Interviewer: The target is a bacterial nucleotidyltransferase domain protein: MPINEEILKIKDIILNSVDCERIYLFGSYAYGTPTADSDYDFYVVLKDDFPEKPIIAMEMINRSLMNFNTRMPIDVLANYKNRFEYRSSQPTIERKINKEGILLYG

The starting nanobody, numbered sequentially along its chain, is: QVQLVESGGGLVQAGGSLRLSCAASGYTSSIFAMGWFRQAPGKEREGVAAMYFEFGLTLYADSVKGRFTISRDKGKNTVYLQMDSLKPEDTATYYCAAGLRSGRGLNWDQWGQGTQVTVSS

How does it sit?

Designer: Every structure and outcome here is a computed prediction, not an assay result. In the binder's CDR2 loop, Tyr52, Phe55, Leu57 and Leu59 cover the target's Phe26, Pro91, Thr92, Ile93 and Lys96, while Glu54 sits near the like charges of target Asp39 and Asp75. In CDR3, Arg104 forms a salt bridge with that Asp75, and the backbone hydrogen-bonds to target Arg87. Each candidate is compared with the baseline, the best design so far.

Interviewer: What does Gly103Trp do?

Designer: This CDR3 glycine has no steady target contact. Predicted affinity decreases, and no reliable pose emerges. The loop may need glycine's flexibility in this setting.

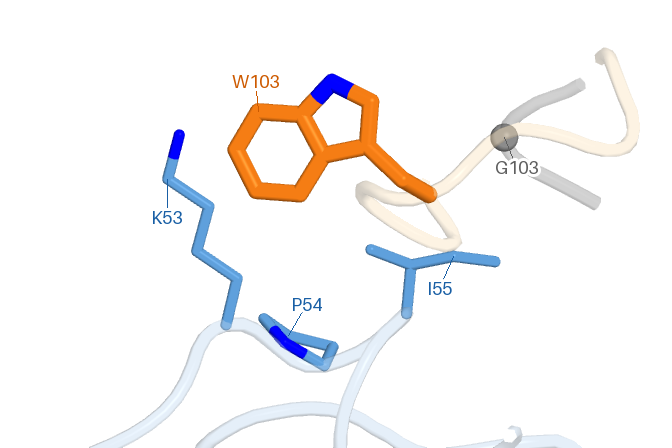
Gly103Trp near target Lys53, Pro54 and Ile55, with the old side chain gray, the new orange and target residues blue. Dashes in these pictures mark polar contacts in a single prediction; the text counts only contacts that most of the models share.

Interviewer: And Ala50Met, Phe55Ile and Trp108Gln together?

Designer: Ala50 grazes target Pro91, Phe55 rests on target Phe26 and Ile93, and Trp108 brushes target Arg87. The predicted effect is strongly negative. The pose becomes uncertain, and no single edit can be blamed.

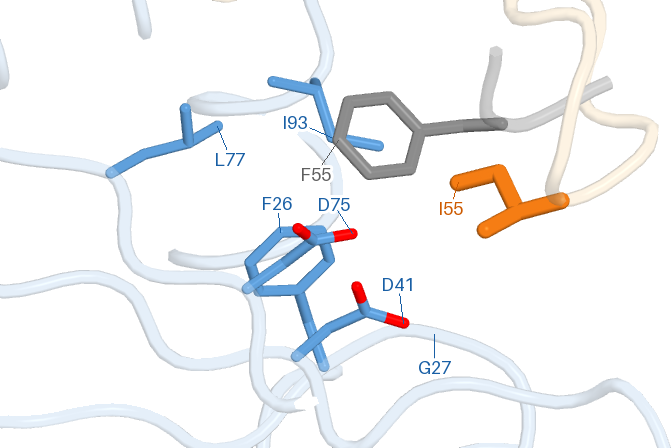
Phe55Ile with target Phe26, Asp41, Asp75, Leu77 and Ile93.

Interviewer: What about Ala50Tyr alone?

Designer: Replacing that small CDR2 residue beside target Pro91 is predicted to diminish binding sharply. There is no dependable pose, perhaps because a large side chain lacks room.

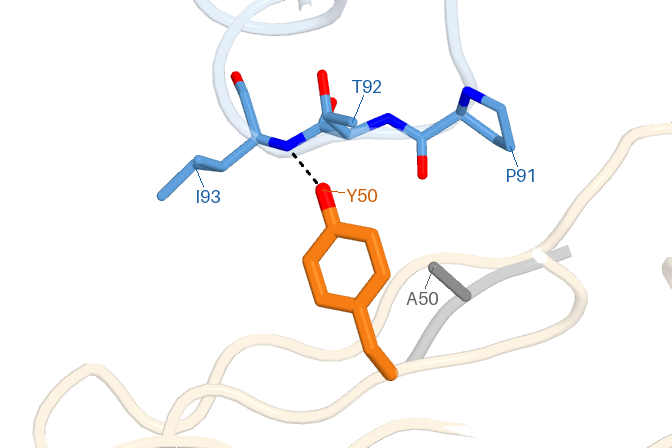
Ala50Tyr with target Pro91, Thr92 and Ile93.

Interviewer: How does Gly99Glu fare?

Designer: Gly99, in CDR3, makes no lasting contact. Predicted affinity increases, so this becomes the baseline. Glu99 forms a salt bridge with target Arg87, apparently outweighing the loss of backbone hydrogen bonds to that arginine and of binder Arg104's packing on target Met58.

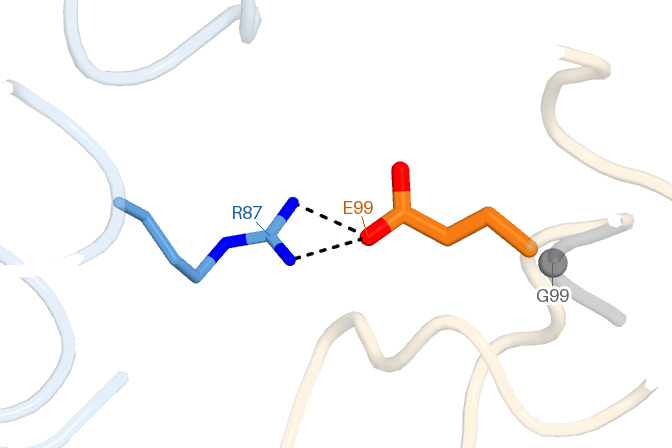
Gly99Glu with target Arg87.

Interviewer: And Gly103Trp on this baseline?

Designer: Gly103 now grazes target Ile55. The edit is predicted to boost binding and is kept. Trp103 has no steady contact, so the interface doesn't explain why. With Glu99 the only difference from before, context evidently matters.

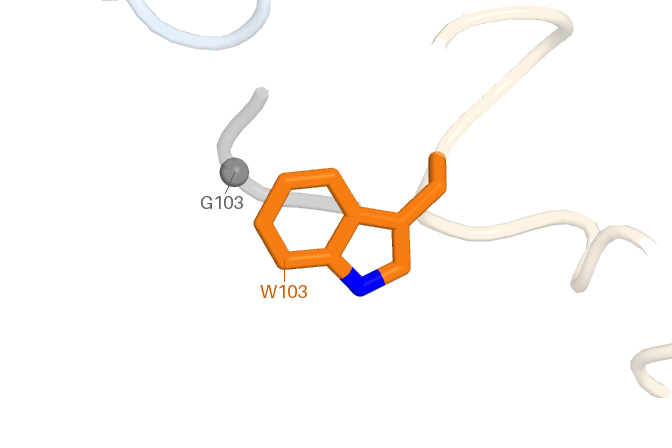
Gly103Trp, with the old binder laid onto the new pose and no target residue close enough to draw.

Interviewer: What about Phe55Tyr with Leu59Met?

Designer: Phe55 lies against target Phe26, Asp41 and Ile93, and Leu59 against target Pro91, Thr92 and Lys96. The predicted effect is positive, and both carry forward. Tyr55 adds packing on target Leu77 and Asp75, hydrogen-bonding to the latter. Met59 reaches target Arg95, though binder Tyr60 loses its backbone bond there. Either edit could be responsible.

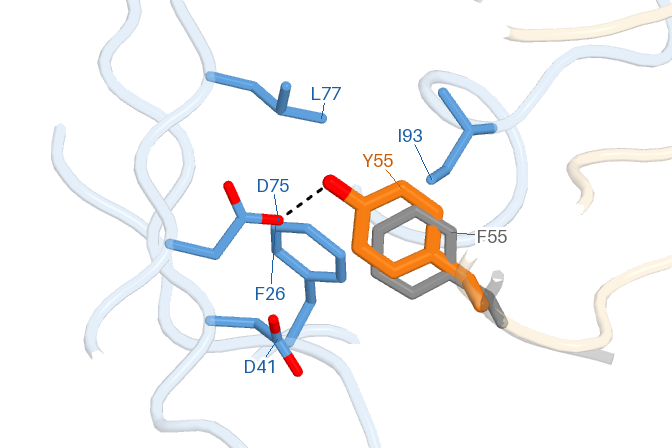
Phe55Tyr with target Phe26, Asp41, Asp75, Leu77 and Ile93.

Interviewer: And Met59Trp?

Designer: Met59 spans target Pro91, Thr92, Arg95 and Lys96. Predicted affinity decreases steeply, leaving no trustworthy pose. A bulky, rigid ring probably cannot fit where leucine and methionine do.

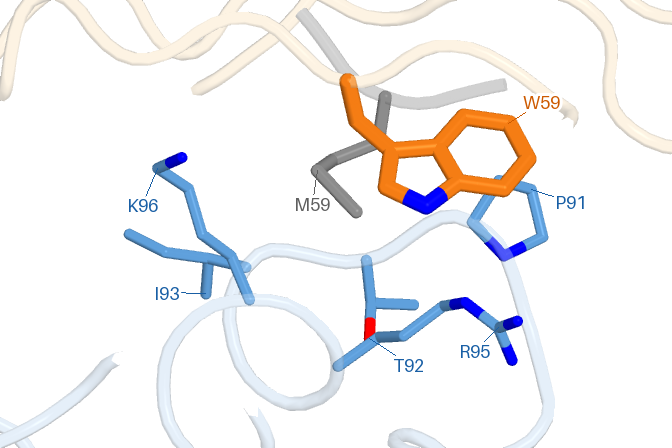
Met59Trp with target Pro91, Thr92, Ile93, Arg95 and Lys96.

Interviewer: How about Gly56Glu with Ser102Leu?

Designer: Neither the CDR2 glycine nor the CDR3 serine touches the target steadily. Predicted affinity is essentially unchanged, so the baseline stands. The replacements make no steady contact either, which may explain it.

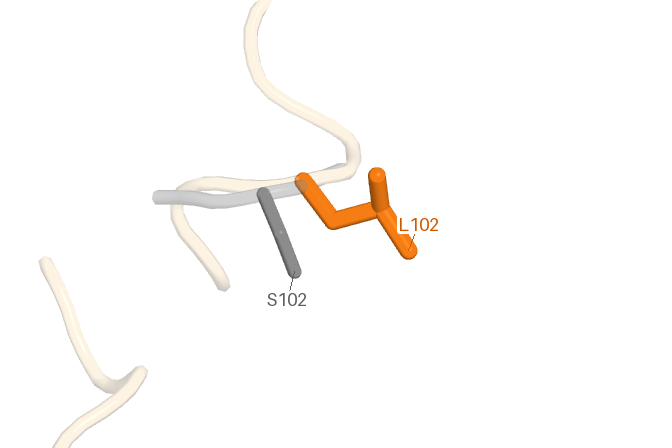
Ser102Leu, with no target residue close enough to draw.

Interviewer: What does Leu57Met do?

Designer: Leu57 nestles against target Ile93 and Lys96. The predicted effect is strongly negative. Met57 keeps both and adds target Phe26, but binder Arg104 loses target Leu77, and binder Gly105 its backbone bond to target Asn79. A different shape here may shift the whole fit.

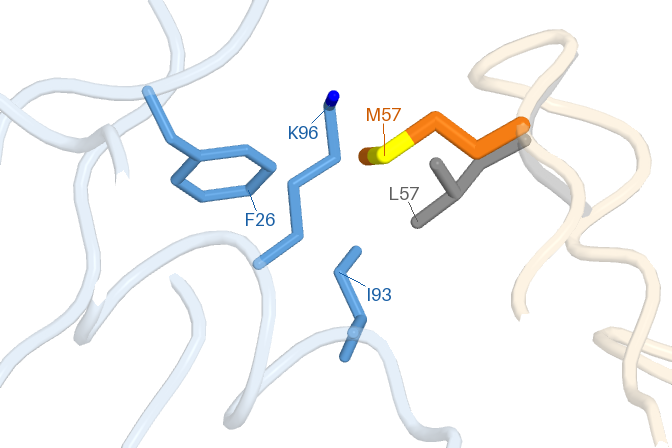
Leu57Met with target Phe26, Ile93 and Lys96.

Interviewer: And Leu57Ala?

Designer: Shortening that leucine on target Ile93 and Lys96 is predicted to diminish binding greatly. No convincing pose remains; alanine is probably too small to fill the space.

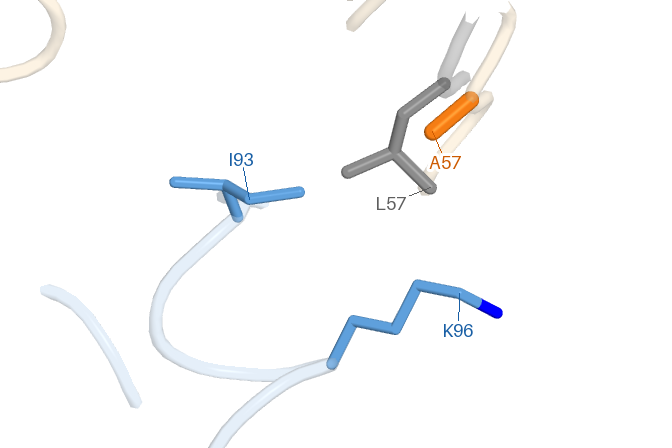
Leu57Ala with target Ile93 and Lys96.

Interviewer: What about Phe32Leu, Arg101Asn and Trp108Met?

Designer: Phe32, in CDR1, leans on target Leu77, while Arg101 and Trp108 skim target Ile55 and Arg87 respectively. Predicted affinity decreases sharply, with no settled pose. Lost aromatic bulk might matter, but the edits cannot be separated.

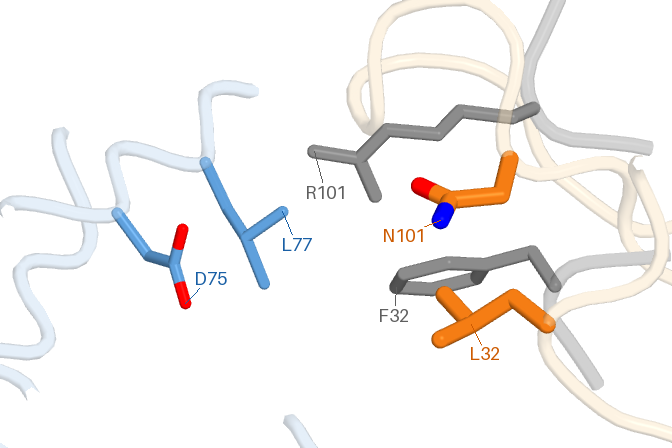
Arg101Asn and Phe32Leu with target Asp75 and Leu77.

Interviewer: And Glu99Asp with Leu106Gln?

Designer: Glu99 pairs with target Arg87, and Leu106's backbone bonds to target Arg83. The predicted effect is heavily negative, and the pose is unreliable. Aspartate may be too short for the salt bridge, or glutamine too polar for its surroundings.

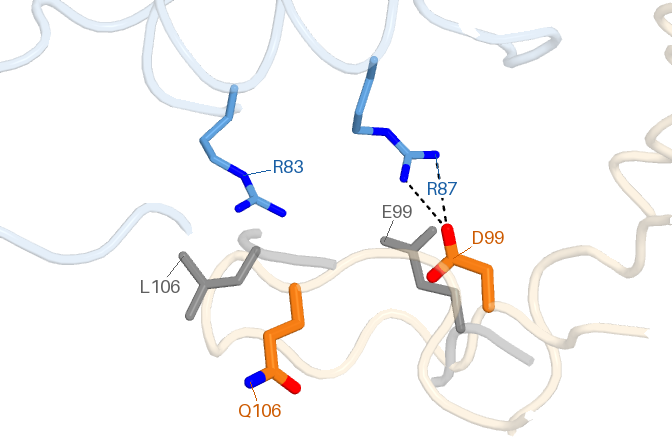
Leu106Gln and Glu99Asp with target Arg83 and Arg87.

Interviewer: How do Tyr55Trp, Gly56Glu and Asn107Phe fare?

Designer: Tyr55 covers target Phe26, Asp41, Asp75, Leu77 and Ile93, hydrogen-bonding to Asp75. Gly56 has no steady partner, and Asn107 brushes target Arg83 and Arg87. Predicted affinity increases, and all three join the baseline.

Trp55 packs on target Phe26, Asp41 and Ile93, now hydrogen-bonding to Asp41, while Glu56 and Phe107 make little or no contact. Binder Leu106 gains target Met58, and binder Gly105's backbone bond moves from target Asn79 to Arg87. These changes may offset binder Glu54's new closeness to target Asp41, but no edit earns sole credit.

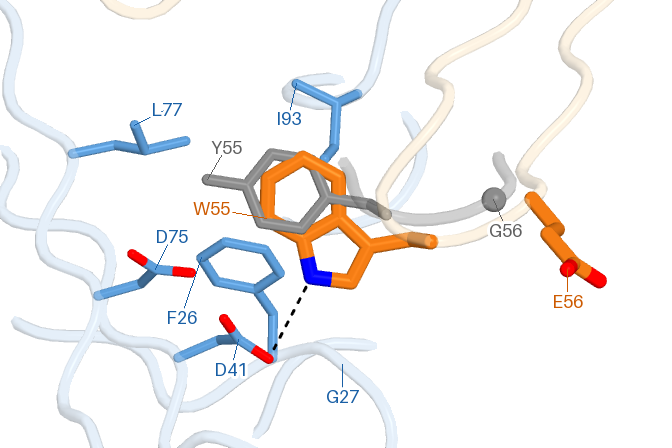
Tyr55Trp and Gly56Glu with target Phe26, Asp41, Asp75, Leu77 and Ile93.

Interviewer: What about Glu99His with Arg104Phe?

Designer: Glu99 bridges to target Arg87. Arg104 bridges to target Asp75, packs on Met58 and Leu77, and bonds to Val76's backbone. The pair is predicted to diminish binding severely, with no credible pose. Removing both salt bridges is the likely cause.

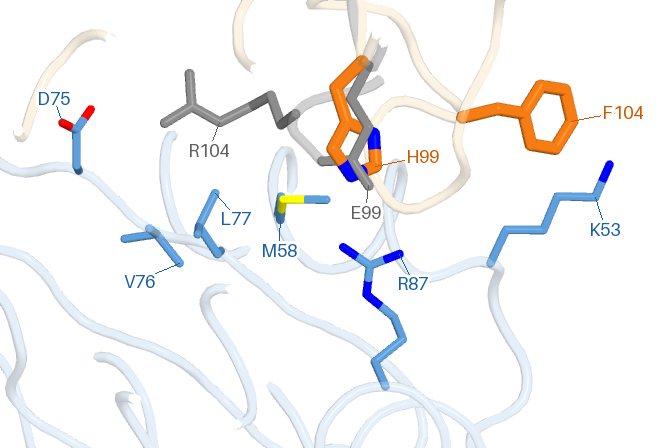
Arg104Phe and Glu99His laid onto the earlier pose, with target Met58, Asp75, Val76, Leu77 and Arg87.

Interviewer: And Leu57Gly?

Designer: Leu57 still rests on target Ile93 and Lys96. Predicted affinity decreases greatly, and the pose is uncertain. Together with methionine and alanine, this suggests leucine's particular shape matters.

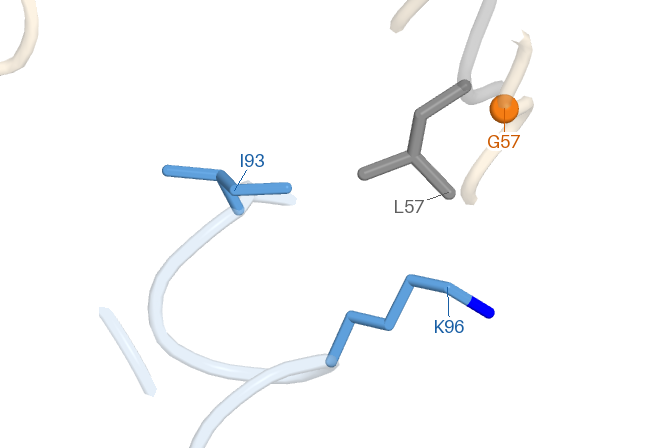
Leu57Gly with target Ile93 and Lys96.

Interviewer: How about Phe32Ile, Ser102Leu and Leu106Phe?

Designer: Phe32 grazes target Leu77, Ser102 grazes target Ile55, and Leu106 sits on target Pro54, Met58 and Asn79. The predicted effect is negative. Ile32 has no steady contact, Leu102 packs on target Ile55, and Phe106 moves to target Asn82, Arg83 and Tyr86. Despite some new contacts elsewhere, binder Arg104 loses target Met58 and binder Glu99 nears the like-charged target Glu94. A rearranged CDR3 may be the cost.

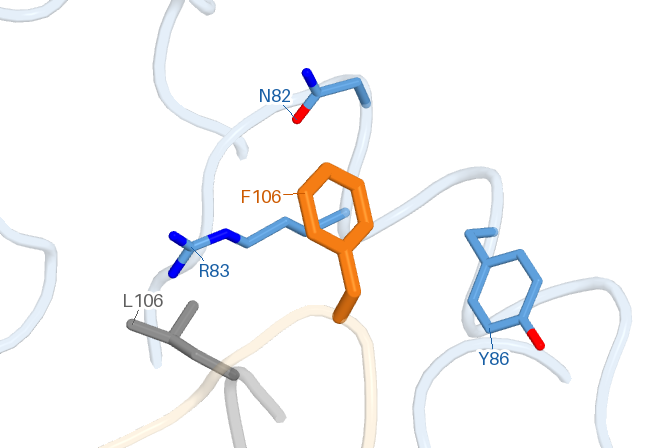
Leu106Phe with target Asn82, Arg83 and Tyr86, the old binder laid onto the new pose.

Interviewer: And Tyr52Phe?

Designer: Tyr52 packs on target Thr92 and Ile93 and hydrogen-bonds to Ile93's backbone. Predicted affinity decreases sharply, without a reliable pose. Only the hydroxyl is removed, so its bond is probably an anchor.

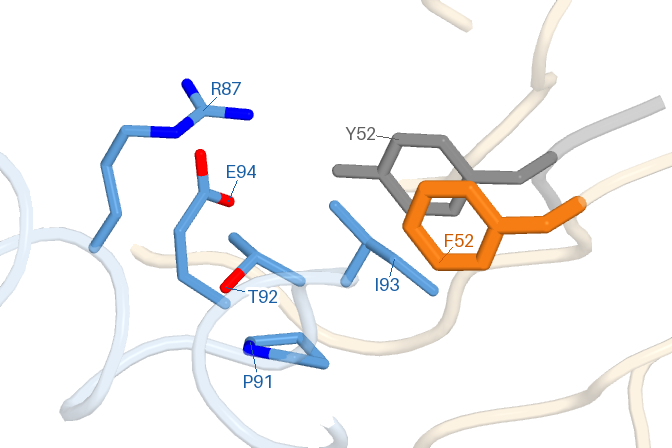
Tyr52Phe with target Arg87, Pro91, Thr92, Ile93 and Glu94.

Interviewer: Which design comes out best?

Designer: The one carrying Phe55Trp, Gly56Glu, Leu59Met, Gly99Glu, Gly103Trp and Asn107Phe. Its interface is confidently modelled, and its predicted affinity is far above the start's: QVQLVESGGGLVQAGGSLRLSCAASGYTSSIFAMGWFRQAPGKEREGVAAMYFEWELTMYADSVKGRFTISRDKGKNTVYLQMDSLKPEDTATYYCAAELRSWRGLFWDQWGQGTQVTVSS

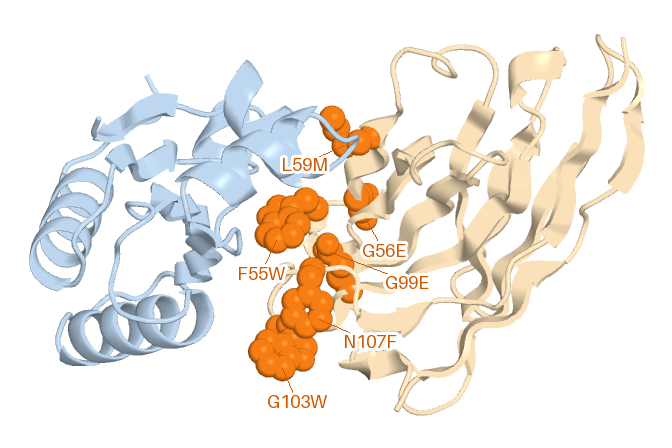
The final complex, target pale blue and binder pale orange, with changed side chains as orange spheres.

Interviewer: So what does this target want?

Designer: The predictions favor close CDR2 packing around target Ile93. That means binder Tyr52 with its hydroxyl, leucine at 57, a flexible nonpolar chain such as methionine at 59, and at 55 an aromatic that can hydrogen-bond to a target aspartate. In CDR3, they favor Glu99 opposite target Arg87, Arg104 opposite target Asp75 and, less certainly, Leu106 against target Pro54 and Met58.

They disfavor bulky rings at binder positions 50 and 59, reshaping Leu57, and removing the two salt bridges. Extra contacts at one position do not guarantee better predicted binding, and Trp103 is favored only with Glu99 in place.